The target is the lipoprotein-releasing system ATP-binding protein Lol from Fokinia, or possibly one domain of it.

Target sequence: MILLKNLQKKIDDQKSILKNVSFSVPRGNITAIVGPSGSGKSTLLQIIGLLDTPTSGELLLDGIQCNAKNDSTVTIMRKKMIGFIYQFHYLLSGFTALENLLIPMKIKAEDADKDVALSILQKFDLAHKKNVVVDKLSGGEKQRVAVARGLVNSPKIIIADEPTGSLDRQNADRVFEVLLETARNDNATIIIATHDDNIARSCDQVFLLSDGYLTKA

Starting minibinder sequence: MSEEEIKKMLQSQVDFFKFMLGIEYSEDMIEALLDILIKYNKKPDGEDAQKNLFNELKEVYEKNGVEQEDYLIIVAVMVEKFYEFKRQ

All structures and effects described here were computed, and none was measured by experiment.

The first mutant carried K81N, in binder helix 4. The lysine had hydrogen-bonded to the backbone of target G94, packed on F95 and formed a salt bridge with E99. Predicted binding was essentially unchanged, and the starting design remained the running best. The asparagine kept the F95 contact and bonded to the backbone of target S93, which may have offset the lost salt bridge.

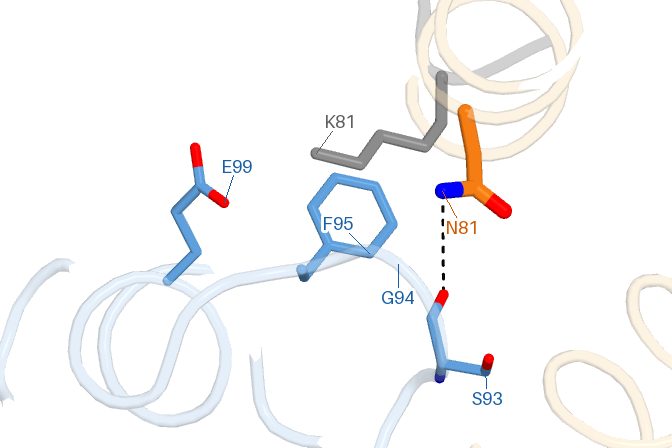
K81N with target S93, G94, F95 and E99, showing the old side chain in gray, the new one in orange and target residues in blue. In every panel, a dashed line is a polar contact in that particular model; only those that persist from model to model count as bonds in the text.

K18I, in helix 1, replaced a lysine that only grazed target L51. This mutant underperformed in silico and was dropped. It could not be placed reliably on the target, and so faint an original contact does not explain the loss.

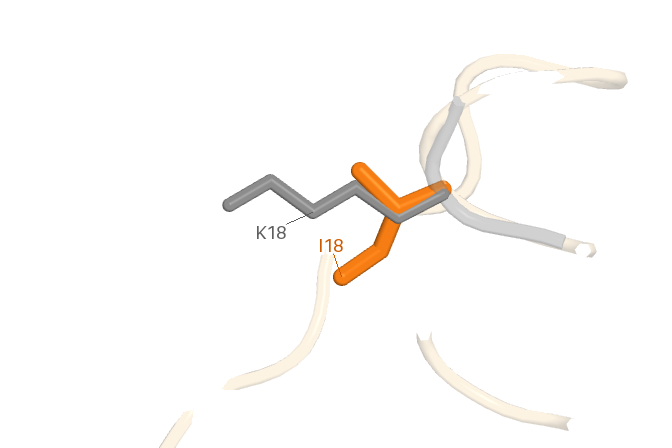
K18I, with no target residue near enough to draw.

F19E and Y83I came together. Binder F19 had packed on target Y86 and Y90, with a backbone hydrogen bond to Y86, while Y83 had no steady contact. The pair was predicted to weaken binding greatly and was discarded. Its position on the target was uncertain. A carboxylate would be a poor substitute for a ring lying against tyrosines, though Y83I may also have contributed.

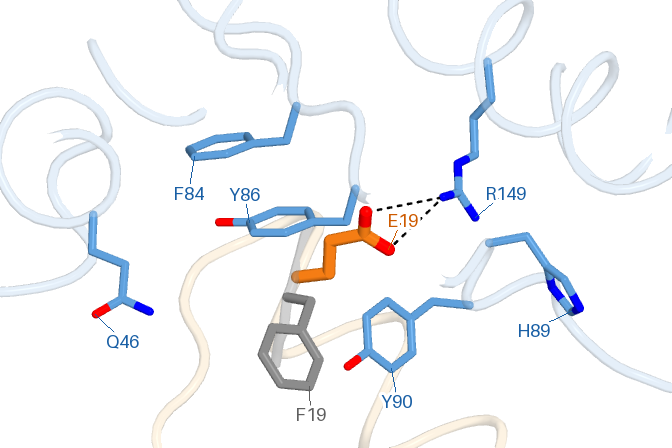
F19E with target F84, Y86, Y90 and R149.

M78R changed a helix 4 methionine that made no lasting contact with the target. The mutant outperformed the starting design in silico and became the running best. The arginine had no steady partner in this model either, and contacts with target L91 and I107 were lost elsewhere, so the contacts leave the gain unexplained.

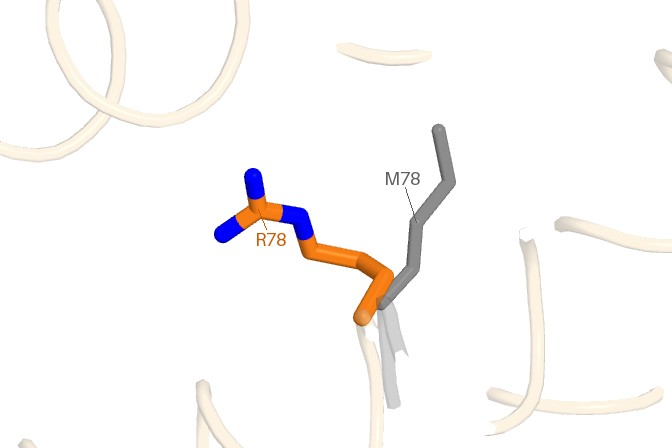
M78R, with no target residue within drawing range.

K81F returned to the binder lysine that engaged target G94, F95 and E99. Predicted binding weakened sharply, and the lysine was retained. The ring packed on G94 and F95 but formed neither a hydrogen bond nor a salt bridge. Since asparagine had been tolerated, the site probably needed a polar partner for the target backbone more than a positive charge.

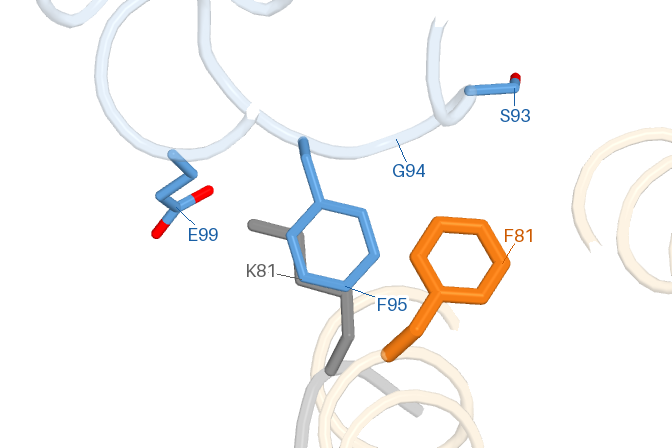
K81F with target S93, G94, F95 and E99.

M20Y altered a helix 1 methionine resting on target F84 and Y86. It underperformed the running best in silico and was set aside. The tyrosine lay against target P104 instead, suggesting that a rigid ring could not settle where the flexible chain had fitted.

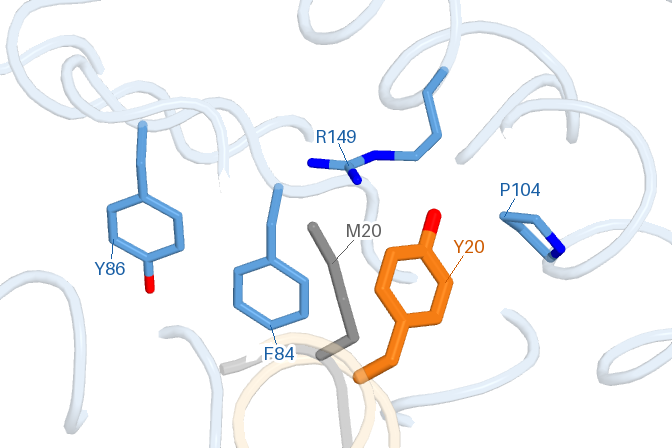
M20Y with target F84, Y86, P104 and R149.

The next mutant combined F16A, F17L and L21S. Binder F16 had packed on target L92, I103, P104 and R149, and F17 had brushed I107. Binder L21 had lain against target K79 and I107, its backbone hydrogen-bonded to target R78. A large weakening of binding was predicted, and none of the mutations was kept. No dependable binding mode emerged, plausibly because so much nonpolar surface had been removed at once.

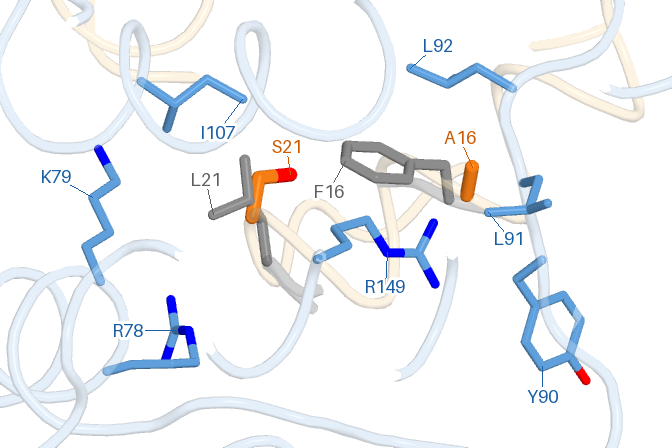
F16A and L21S with target R78, K79, L92, I107 and R149.

S12G, D15R and L21F followed. Binder S12 had touched target L92 and S93 and bonded to the S93 backbone, D15 had skimmed Y90, and L21 had met target R78, K79 and I107. In silico the combination underperformed, leaving the running best in place. The new arginine packed on Y90 and the phenylalanine on P104 and I107, but glycine lost the S93 contacts. The salt bridge from binder K8 to target D135 and the bond from binder K81 to G94 also vanished. These polar losses may have outweighed the new packing.

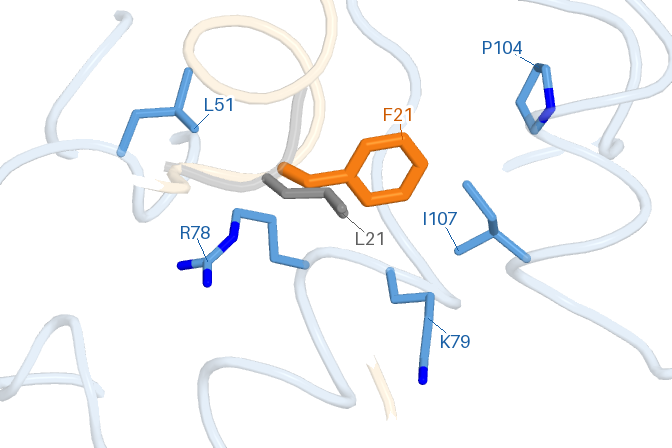
L21F with target R78, K79, P104 and I107.

F16Y and F19G changed the binder rings that lay, respectively, on target L92, I103, P104 and R149 and on target Y86 and Y90. This mutant was predicted to weaken binding severely and was not pursued. The tyrosine retained only L92 and R149, and the glycine only its backbone bond to Y86. Lost aromatic packing at position 19 was a likely cause, although the mutations were not separated.

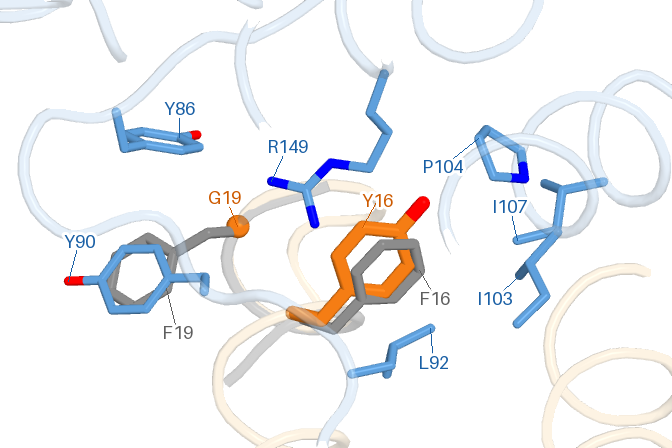
F16Y and F19G with target Y86, Y90, L92, I103 and P104.

K81D reversed the charge of the binder residue facing target G94, F95 and E99. It underperformed by a wide margin in silico and was rejected. Only the F95 packing survived. Unlike lysine or asparagine, aspartate cannot donate a side-chain hydrogen bond to the backbone, and it was probably also repelled by E99.

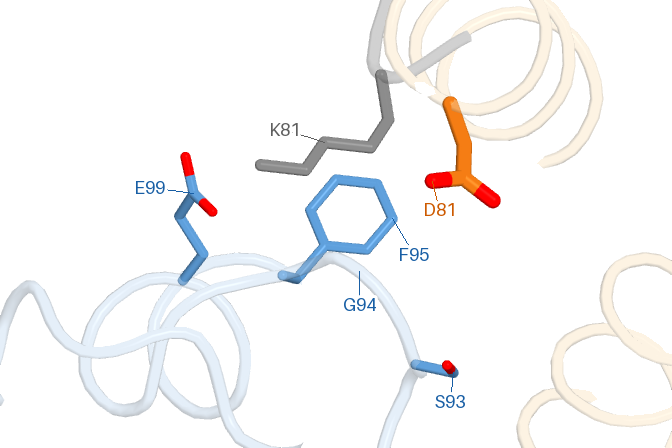
K81D with target S93, G94, F95 and E99.

V75I enlarged a helix 4 residue with no steady target contact. The mutation was predicted to strengthen binding and joined M78R in the running best. The isoleucine made no steady contact either, but binder D70 now packed on target I107, and binder I74 on L92 and I103, while helix 1 gave up some packing on those same residues. A shift in how the helices sat may have been responsible.

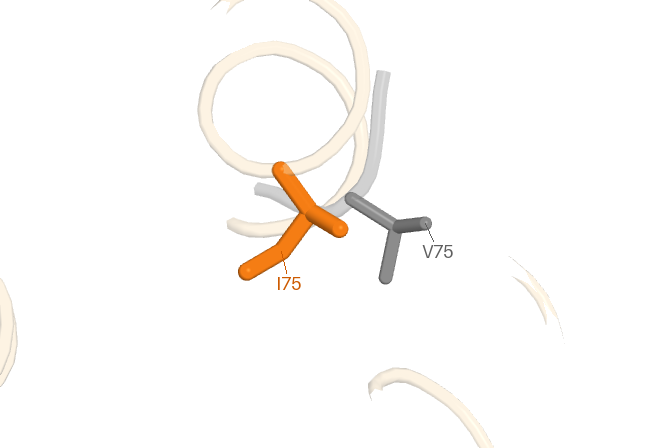
V75I, with no target residue close enough to show.

Q13F, I73E and R78S were introduced together. Binder Q13 had lightly touched target L92, and I73 had packed on K106. Binder R78 had by now come to pack on target F95 and bond to the S93 backbone. The mutant underperformed in silico and was abandoned. The phenylalanine reached L92 and F95 and the glutamate lay on K106 and I107, but the serine had no steady partner. Losing the arginine's contacts, along with the packing of binder D70 and I74, may have cost more than was gained.

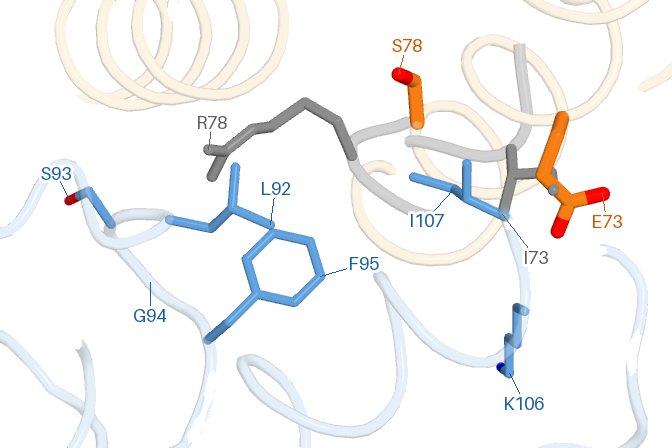
I73E and R78S with target S93, F95, K106 and I107.

Q68N shortened a binder loop residue that packed on target T75. It left predicted binding about the same and was not adopted. Asparagine kept the contact, so either amide seemed adequate.

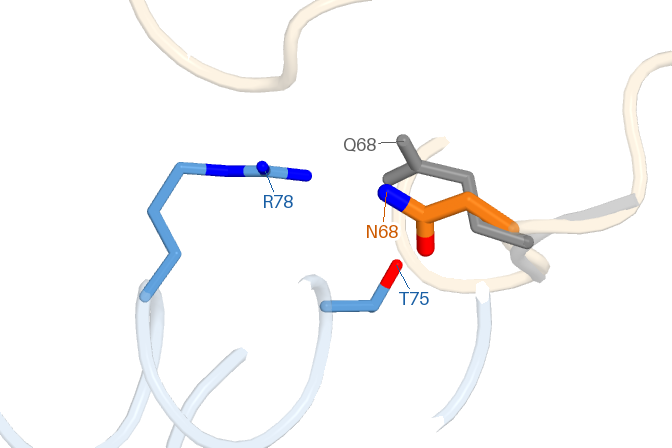
Q68N with target T75 and R78.

M9Q, F16Y and Q68N were then combined. Binder M9 had lacked a steady contact, F16 at this stage packed on target L92, and Q68 on T75. This mutant outperformed the running best in silico and replaced it. The new Q9 packed on target S93, while the other substitutions preserved their contacts. Because Q68N alone had been neutral, the gain probably involved M9Q or F16Y. The tolerance of tyrosine here also pointed to F19G as the cause of the earlier loss.

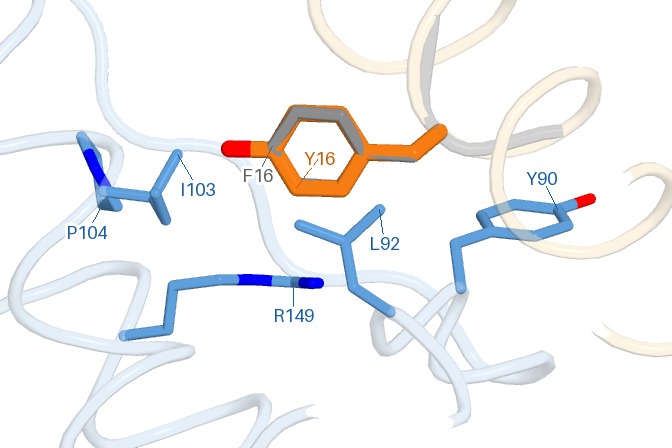
F16Y with target Y90, L92, I103, P104 and R149.

Q13D and Y25H changed a binder glutamine at the fringe of target L92 and a loop tyrosine with no steady contact. Binding was predicted to strengthen, and both entered the running best. Neither new residue gained a contact. In helix 4, however, I74 moved from target L92 and I103 to I107, V77 packed on I103, and K81 on G94. The benefit may have been indirect and cannot be assigned to either mutation.

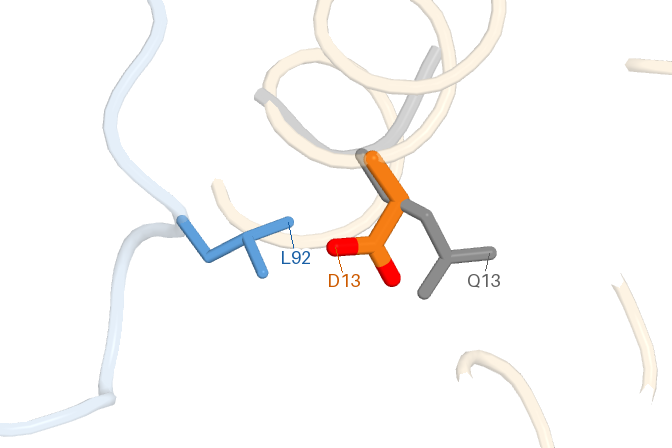
Q13D with target L92.

I74V trimmed the binder isoleucine lying on target I107. The mutant performed about as well in silico, and the running best stood. Valine only brushed I103 and I107, suggesting that close packing here was dispensable.

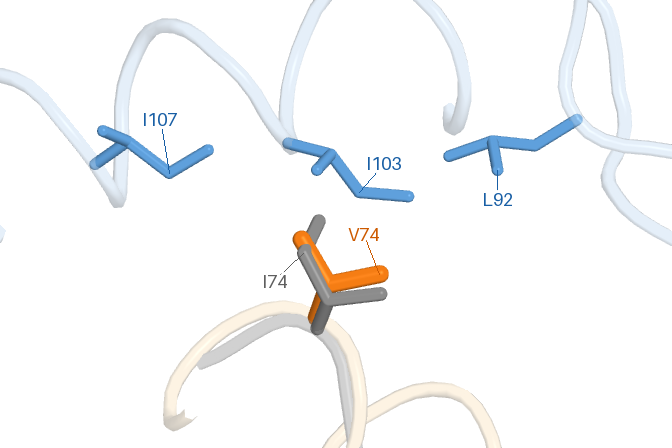
I74V with target L92, I103 and I107.

The best design overall came from the Q13D and Y25H mutant and also carried M9Q, F16Y, Q68N, V75I and M78R. It far outperformed the starting design in silico, with a confidently modelled interface.

Final sequence: MSEEEIKKQLQSDVDYFKFMLGIEHSEDMIEALLDILIKYNKKPDGEDAQKNLFNELKEVYEKNGVENEDYLIIIAVRVEKFYEFKRQ

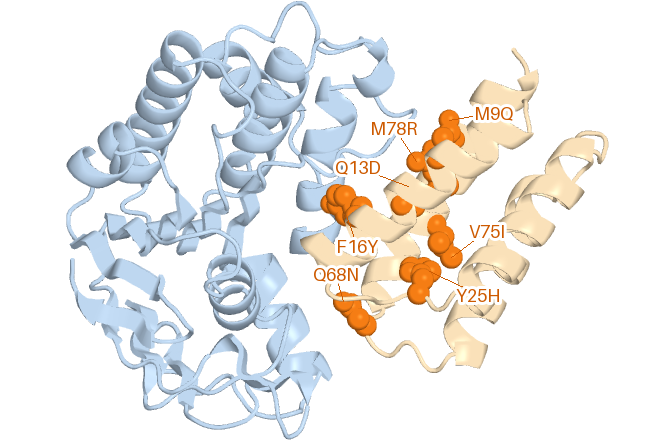
The final complex, with the target pale blue, the binder pale orange and side chains that differ from the start as orange spheres.

The predictions favor a binder that meets this target through helices 1 and 4. On helix 1, they favor an aromatic residue at 16 against target L92, phenylalanine at 19 against Y86 and Y90, flexible methionine at 20 against F84 and Y86, and leucine at 21 against I107. On helix 4, nonpolar residues at 73, 74 and 77 cover target F95, I103 and I107, with isoleucine preferred at 75 despite its lack of direct contact.

Polar groups complete the modelled interface. Binder S12 and R78 bond to the backbone of target S93, and binder K8, D70 and K81 pair with target D135, K79 and E99, respectively. Position 81 appears to need a side chain able to donate hydrogen bonds, such as lysine or asparagine. The predictions disfavor phenylalanine or aspartate there, tyrosine at 20 and isoleucine at 18. On the evidence of combined mutations only, they also disfavor stripping the large nonpolar side chains from helix 1 or removing the polar contacts at 12 and 78.